# Substitutions in a minibinder against a Brevibacterium SRPBCC protein

A tryptophan sits on one helix of this binding site, with small nonpolar residues and several aspartates nearby. It belongs to the target, an SRPBCC family protein from an unclassified Brevibacterium.

Target sequence: MTTTEEFPDFVYVTYIRATPQQVWDALTDPEITQRYWDGVAVVSDWQVGSSWAHHKGGPDGKADVWGKILETDPPRKLVFTFQPIDQDLEDEGSIASYLIEQSGEVVKLTVTHTNFADAGLHTGISKGWPAVLAGLKSYLETGQALPDDSWDMAVR

The 67-residue starting minibinder: SREEALRELERFYEFKHNAFRELREEAERALEAGGDPEEVERAYSRQLFFMMRFLSRREERILERLQ

In silico complex, binder last:
């Protein structure tokens, strides 16, 4: 019997001076994701059962990760699968979620990522999320993402 | 300036080369420790995929400053 995957769940919480709709749009609008997500356009119609993909260098670029939308409740919650583009969409991928909660002028964004298939995916995704989410917060609060140095640091 | 962009490009390629070397050395150590070759190769390939993904825009932006 092979062992099951037992990689730790990823949970990241950040607080952003923004509205829930602003956070939702920044996570789902390909024009906005390109500004803080290292040029990645996240493309989907955001309907349950539809696919989504990351397109490198803009919406016409080559896709390198994709998945299916499992649950959506805009602007509060999004749940989706996540896998490299060479993995069949119908295979079980890892599962990511956004939970967007408001208190006054602040959004609490909780990102979870579970069900990792292997250590390499767990490591790579765990290194990527903090850089993405720091860029998101910087963009929403100041109009500018973080400089490229943050991505160099994520590699380390 | 163009000269500054060229120096930045050289530093970036040195950084990238060192990062790839470290990743390869990690895979070699795992094999020497008795790791399953297929699992080691998969982990190496996944880490390489994310490394390339994280660094892809940095090179492009430096090159744009050289034109």
């Amino acid at each position: 019997m092979t062992t099951t995957e037992e990689f730790p769940d990823f949970v990241y919480v950040t607080y952003i001076r923004a509205t829930p709709q602003q956070v939702w749009d920044a996570l789902t609008d390909p024009e906005i994701t390109q500004r803080y997500w290292d040029g990645v356009a996240v493309v989907s119609d955001w309907q349950v059962g539809s696919s989504w993909a990351h397109h490198k260098g803009g919406p016409d670029g080559k896709a390198d990760v994709w998945g299916k939308i499992l649950e959506t409740d805009p602007p509060r919650k999004l749940v989706f699968t996540f896998q490299p583009i060479d993995q069949d969409l119908e295979d079980e991928g890892s599962i990511a979620s956004y939970l967007i909660e408001q208190s006054g002028e602040v959004v609490k964004l909780t990102v979870t990522h579970t069900n990792f298939a292997d250590a390499g995916l767990h490591t790579g995704i765990s290194k990527g999320w903090p850089a993405v989410l720091a860029g998101l917060k910087s963009y929403l609060e100041t109009g500018q993402a973080l400089p490229d140095d943050s991505w160099d640091m994520a590699v380390r | 300036s163009r000269e500054e962009a060229l120096r930045e490009l050289e530093r970036f390629y040195e950084f990238k080369h060192n990062a790839f070397r470290e990743l390869r050395e990690e895979a070699e150590r795992a094999l020497e420790a008795g790791g399953d070759p297929e699992e080691v190769e998969r982990a190496y390939s996944r880490q390489l995929f994310f490394m390339m993904r994280f660094l892809s825009r940095r090179e492009e932006r430096i090159l744009e400053r050289l034109q």

Every structure and binding outcome here is computed, and none is measured.

The binder meets the site mainly through its second helix. Each variant is built on the template, meaning the best design so far, and compared with it. Residues belong to the binder unless marked as the target's.

## Arginine 42 to tyrosine, leucine 55 to lysine, arginine 57 to lysine

Predicted affinity for this triple variant goes down. In the template, Arg42, Leu55 and Arg57, all on the second helix, touch target Asp118, Val155 and Asp38 respectively. The variant cannot be placed reliably, so its contacts are unknown. A charged lysine beside a nonpolar valine is one plausible cost.

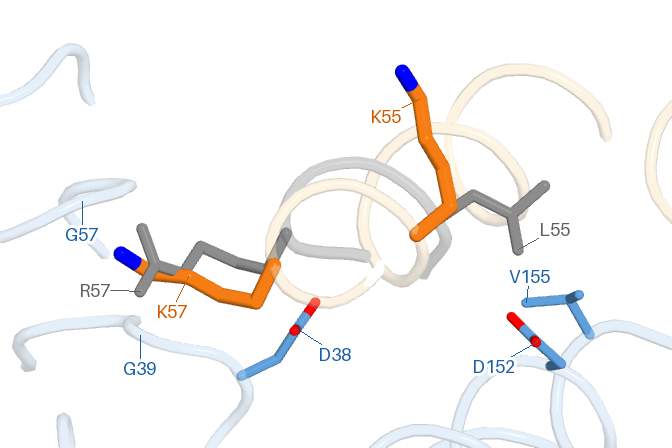
Arginine 57 to lysine and leucine 55 to lysine near target Asp38 and Val155, with old side chains gray, new ones orange and target residues blue. In every panel, a dashed line is a polar contact in that particular model; the description keeps to bonds found in a majority of the models.

## Phenylalanine 54 to tryptophan, arginine 57 to tyrosine

For the Trp54 and Tyr57 variant, modelled binding probably deteriorates. Phe54 lies against the target's tryptophan, Trp151, along with target Lys127, Gly128, Ala154 and Val155. A larger ring may crowd this patch, while tyrosine removes a positive charge beside target Asp38. No dependable structure emerges to test either idea.

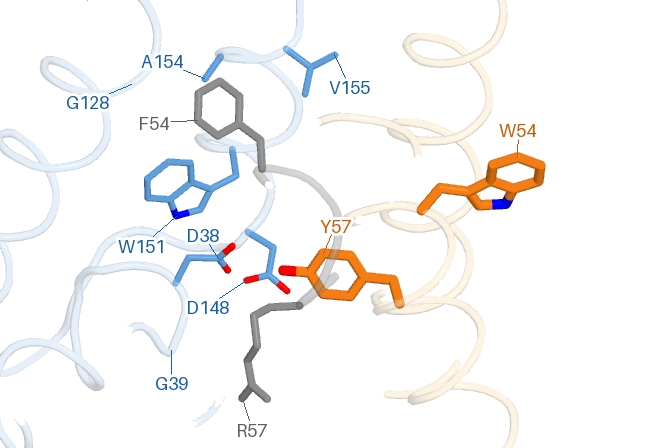
Phenylalanine 54 to tryptophan and arginine 57 to tyrosine, overlaid on the template's pose near target Trp151 and Asp38.

## Arginine 53 to lysine, leucine 55 to phenylalanine

For binding to the target, this pair is predicted to be harmful. Arg53 hydrogen-bonds to target His54, forms a salt bridge with target Asp64 and touches target Val65. Lysine keeps the charge but may not reach all these partners, and phenylalanine may be too bulky beside target Val155. The variant's placement is uncertain, and the starting design remains the template.

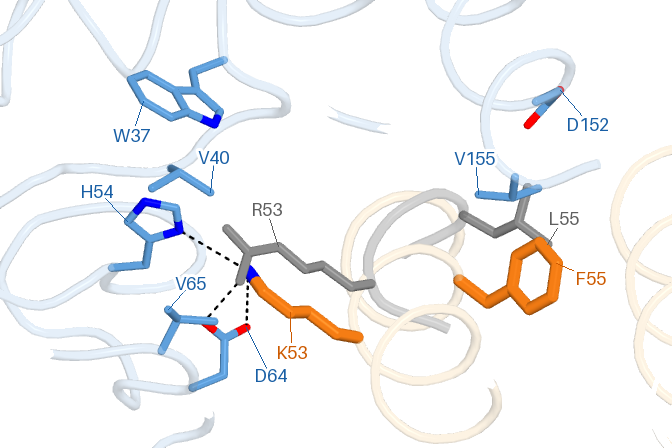
Arginine 53 to lysine and leucine 55 to phenylalanine, with target His54, Asp64 and Val155.

## Alanine 43 to serine, phenylalanine 54 to methionine

The binder receives Ser43 and Met54, and its predicted grip tightens. Ala43 has no lasting contact, whereas serine hydrogen-bonds to the backbone of target Gly120. Methionine keeps target Trp151, Ala154 and Val155 but lets go of target Lys127 and Gly128. Elsewhere, Gln47 reaches target Gly120 and Thr123, Phe49 reaches target Pro84, and Arg46 loses its salt bridge to target Asp118.

The gain could come from the new hydrogen bond, a more flexible nonpolar side chain, or both. This variant becomes the template.

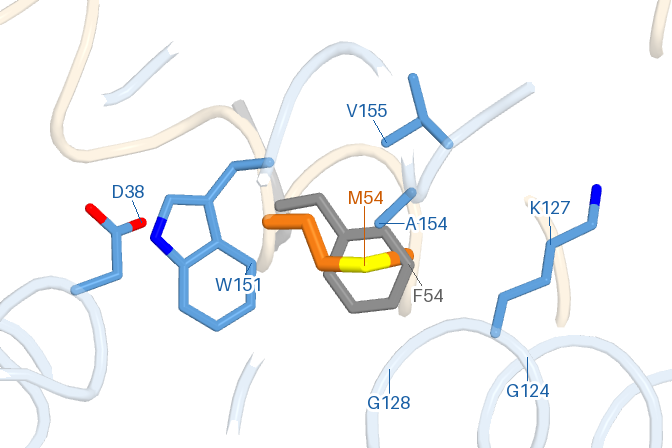
Phenylalanine 54 to methionine among target Trp151, Ala154 and Val155.

## Phenylalanine 50 to leucine, arginine 58 to glutamine

When you put Leu50 and Gln58 into the binder, predicted affinity falls sharply. Phe50 fits against target Phe82, Leu121, Gly124 and Ile125, a nonpolar patch that leucine may fill poorly. Arg58 touches target Asp148 and forms a salt bridge with target Asp152, which neutral glutamine cannot do. No trustworthy complex results, and the template stays.

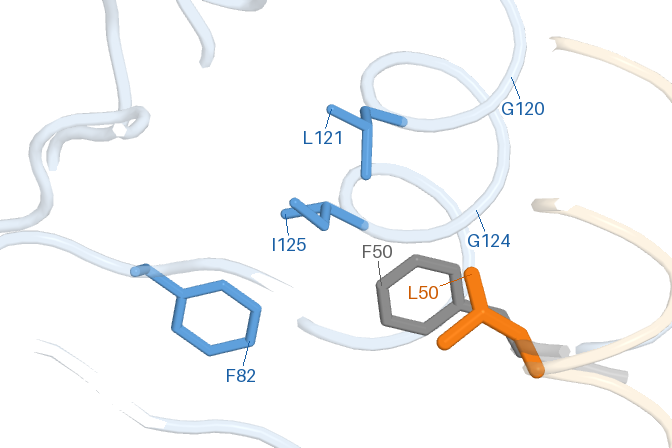
Phenylalanine 50 to leucine, overlaid on the template's pose near target Phe82, Leu121 and Ile125.

## Leucine 55 to valine, arginine 57 to alanine, arginine 61 to lysine

Computed against the template, this trio is strongly negative for binding. Leu55 touches target Val155, Arg57 touches target Asp38, and Arg61 forms salt bridges with target Asp38 and Asp148. Every replacement is shorter, so lost reach is a reasonable guess, although the variant has no well-defined position on the target. It is set aside.

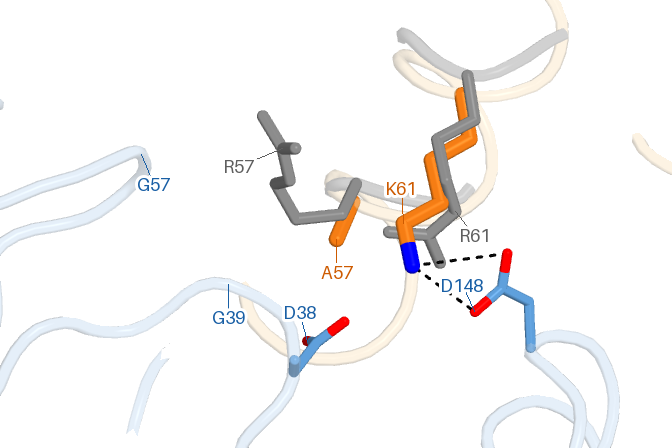
Arginine 61 to lysine and arginine 57 to alanine, with target Asp38 and Asp148.

## Arginine 58 to histidine

Predicted affinity for the His58 variant goes up. Histidine still rests on target Asp148, and a hydrogen bond to target Asp152 replaces arginine's salt bridge. This lone substitution suggests that a compact hydrogen-bonding partner suits the spot better than a long cation, despite the acidic surroundings. His58 joins the template.

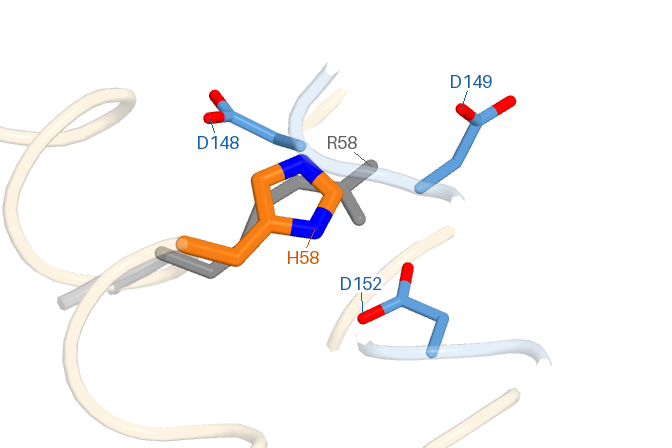
Arginine 58 to histidine beside target Asp148, Asp149 and Asp152.

## Glutamine 47 to leucine

For the Leu47 variant, modelled binding probably deteriorates, and by a wide margin. Glutamine touches target Gly120 and Thr123, while leucine keeps only the threonine. Met54 gains contact with target Lys127 and Ala154, but Arg42 loses target Asp118 and Arg46 loses target Leu121. A branched nonpolar side chain may shift how the helix sits. The template keeps glutamine.

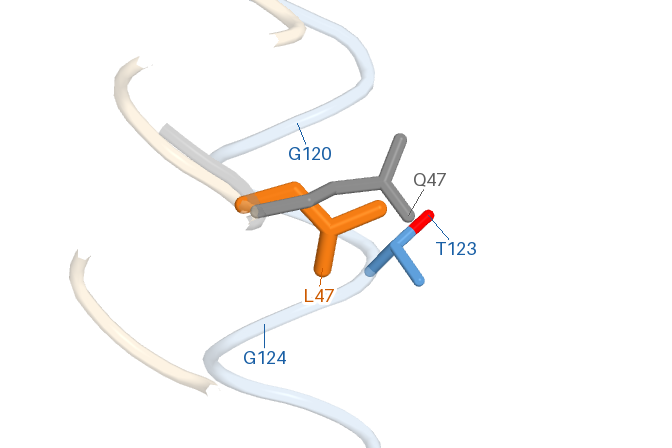
Glutamine 47 to leucine beside target Gly120 and Thr123.

## Glutamate 39 to lysine, phenylalanine 49 to threonine

For binding, Lys39 and Thr49 together are predicted to be very harmful. Glu39 lies near target Glu5, so lysine might relieve a repulsion. Phe49, however, covers target Asp64 and Val65, a surface that small threonine may fail to span. The variant gives no convincing bound arrangement and is dropped.

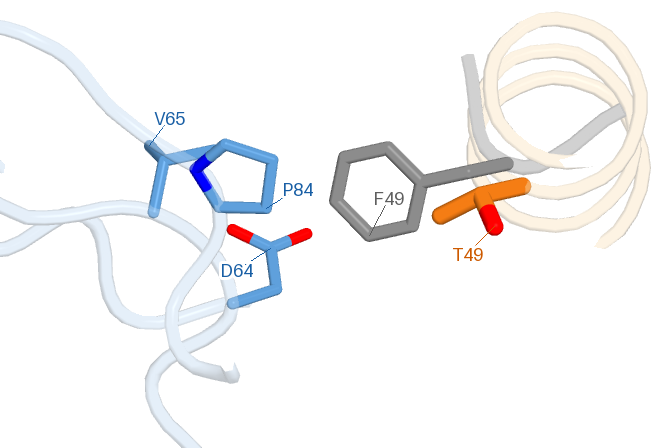
Phenylalanine 49 to threonine, overlaid on the template's pose near target Asp64, Val65 and Pro84.

## Arginine 57 to glycine

The binder takes glycine at position 57, and its predicted grip loosens greatly. Arg57 leans on target Asp38. Glycine removes both side chain and charge, and it also tends to destabilize helices. With no reliable model of the complex, either could explain the loss. Arginine stays.

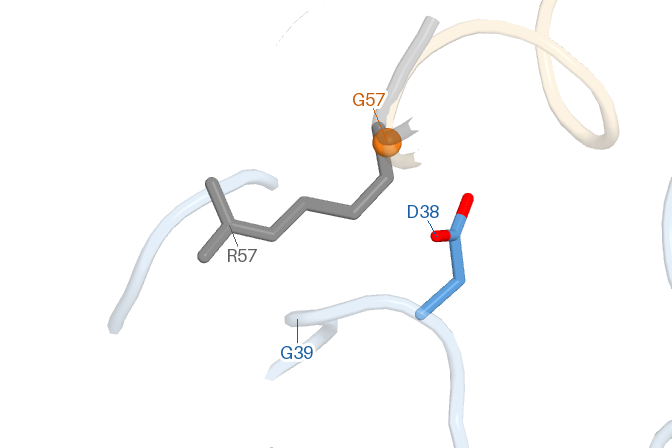
Arginine 57 to glycine beside target Asp38 and Gly39.

## Phenylalanine 15 to arginine, arginine 46 to phenylalanine, arginine 53 to asparagine

When you put these three substitutions into the binder, predicted affinity falls steeply. In the template, Phe15 on the first helix touches target Asp152 and Arg156. Arg46 forms a salt bridge with target Asp86, hydrogen-bonds to target Gln87 and lies on target Gly120 and Leu121. Arg53 bonds to the target's His54, Asp64 and Lys56 backbone.

Short, neutral asparagine is unlikely to sustain that last network, but the variant's placement is unresolved and no single cause can be isolated. The template is unchanged.

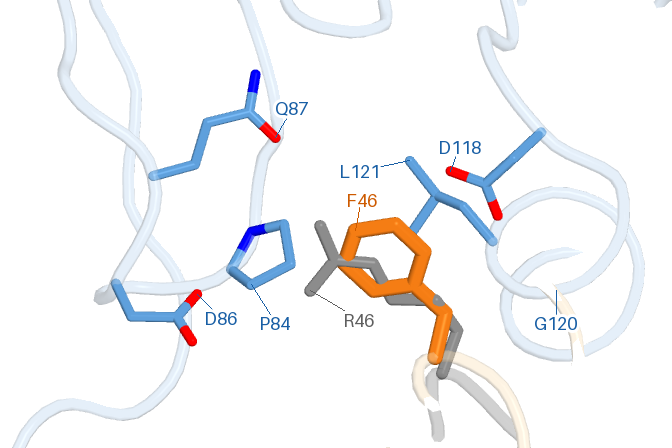
Arginine 46 to phenylalanine near target Asp86, Gln87 and Leu121.

## Phenylalanine 15 to leucine, glutamate 22 to arginine, arginine 46 to asparagine

Computed against the template, this combination is positive for binding. Asn46 gives up target Asp86 and Gln87 for a hydrogen bond to target Asp118, while staying on target Gly120 and Leu121. Leu15 keeps target Asp152 but loses target Arg156. Glu22 only grazes that arginine, and Arg22 grazes both it and target Val155.

A short polar residue may suit position 46, though its contribution is not isolated. All three substitutions carry forward.

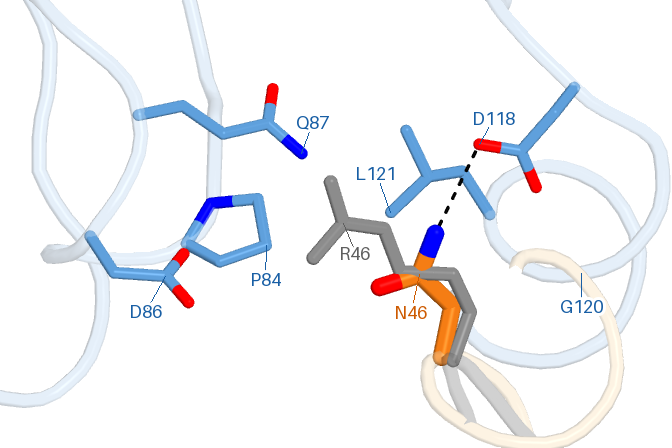
Arginine 46 to asparagine near target Asp118, Gly120 and Leu121.

## Phenylalanine 12 to methionine, glutamate 39 to aspartate

Predicted affinity for the Met12 and Asp39 variant stays about the same. Position 12 only brushes target Asp152 with either side chain, and position 39 loses a faint contact with target Thr3. Leu15 regains target Arg156. Arg22 hydrogen-bonds to the backbone of target Val155 but approaches the like charge of target Lys127. These effects may be minor or may cancel, and the template stays.

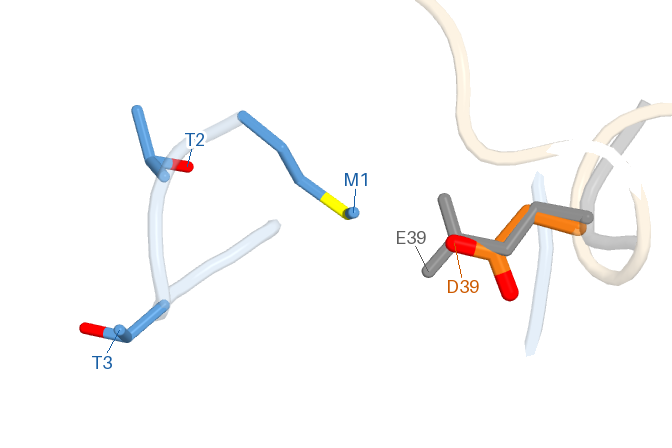
Glutamate 39 to aspartate near target Met1, Thr2 and Thr3.

## Phenylalanine 12 to leucine, glutamate 14 to alanine

For the Leu12 and Ala14 variant, modelled binding probably improves. Position 12 still just brushes target Asp152, and position 14 has no stable contact before or after, so their own contacts do not explain the gain. Elsewhere, Leu15 picks up target Val155 and Arg156, Arg22 nears target Lys127, and Arg53 leaves target Val65. Leucine and alanine both favor helices and may help the first helix settle. Both enter the template.

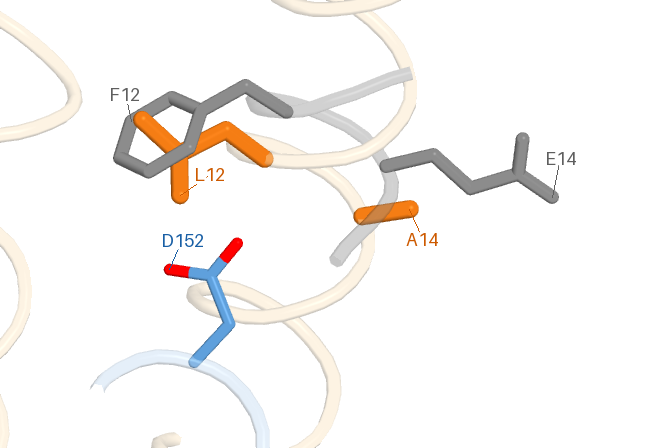
Phenylalanine 12 to leucine and glutamate 14 to alanine, with target Asp152.

## Asparagine 18 to glutamate, leucine 23 to isoleucine, glutamine 47 to glutamate

For binding to the target, this set is predicted to be beneficial. Positions 18 and 23 on the first helix make no persistent contact in either form. Glu47 preserves glutamine's contacts with target Gly120 and Thr123. Arg42 gains a salt bridge to target Asp118, while Leu15 loses target Val155.

Unlike leucine, glutamate is polar and shaped like glutamine, which may be why position 47 accepts it. The credit belongs to the set, which becomes part of the template.

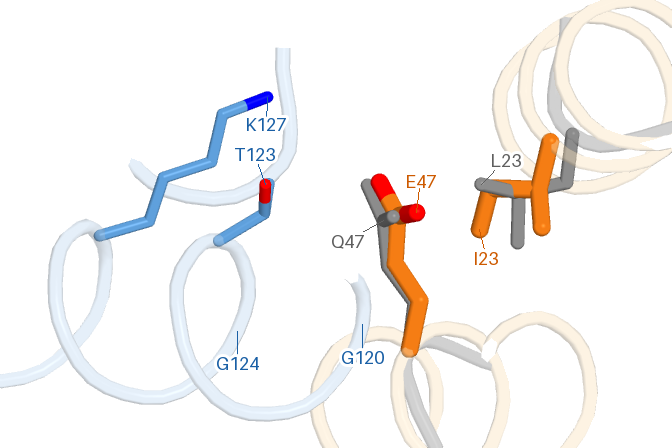
Glutamine 47 to glutamate and leucine 23 to isoleucine, with target Gly120, Thr123 and Lys127.

## Alanine 19 to valine, phenylalanine 20 to glutamate

The binder receives Val19 and Glu20, and its predicted grip tightens. Alanine scarcely reaches target Val155, whereas valine rests against it. Position 20 has no sustained contact either way. Leu15 also returns to target Val155, and Met54 meets target Gly128. Fuller nonpolar packing around the target's valine is a plausible reason, though Glu20 may contribute indirectly. Both are kept.

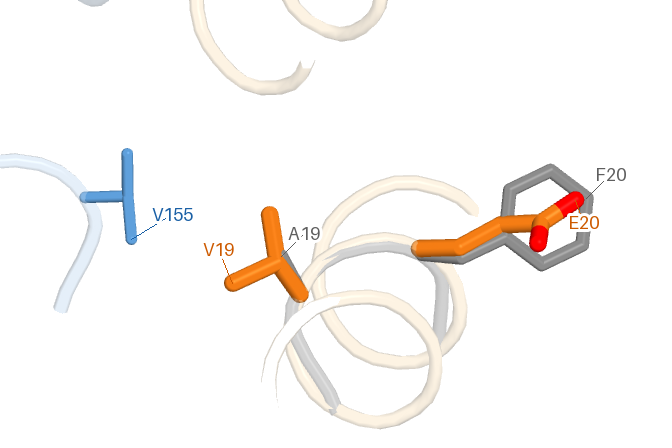
Alanine 19 to valine and phenylalanine 20 to glutamate, with target Val155.

## The resulting design

This last variant is the overall best. It is predicted to bind far better than the starting design, and its interface is modelled with confidence.

Final sequence: SREEALRELERLYALKHEVERRIREEAERALEAGGDPEEVERSYSNELFFMMRMLSRHEERILERLQ

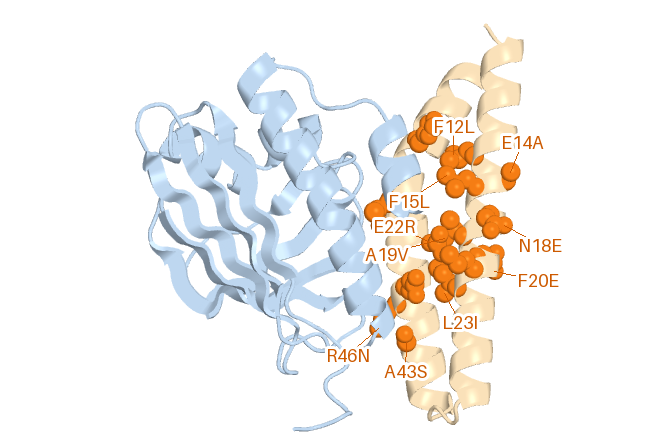
The whole final complex, with the target pale blue, the binder pale orange and side chains that differ from the start as orange spheres.

## What this target wants from a binder

The predictions favor a nonpolar center on the second helix. Aromatic Phe50 meets target Phe82, Leu121 and Ile125, Phe49 covers target Asp64 and Val65, and flexible Met54 lies against target Trp151. Medium-sized nonpolar side chains from both helices, including Leu15, Val19, Met51 and Leu55, surround target Val155.

Around that center, they favor polar groups of suitable length. Short Ser43 and Asn46 hydrogen-bond to target Gly120 and Asp118 respectively, His58 does so to target Asp152, and glutamine or glutamate suits position 47. Long arginines at 42, 53, 57 and 61 face target Asp118, Asp64, Asp38 and Asp148 respectively.

The clearest things to avoid are leucine at 47 and glycine at 57, each of which alone greatly weakens predicted binding. Smaller residues at 49 or 50, tryptophan at 54, and replacements for Arg53 or Leu55 also look unfavorable, although that evidence comes only from combined substitutions.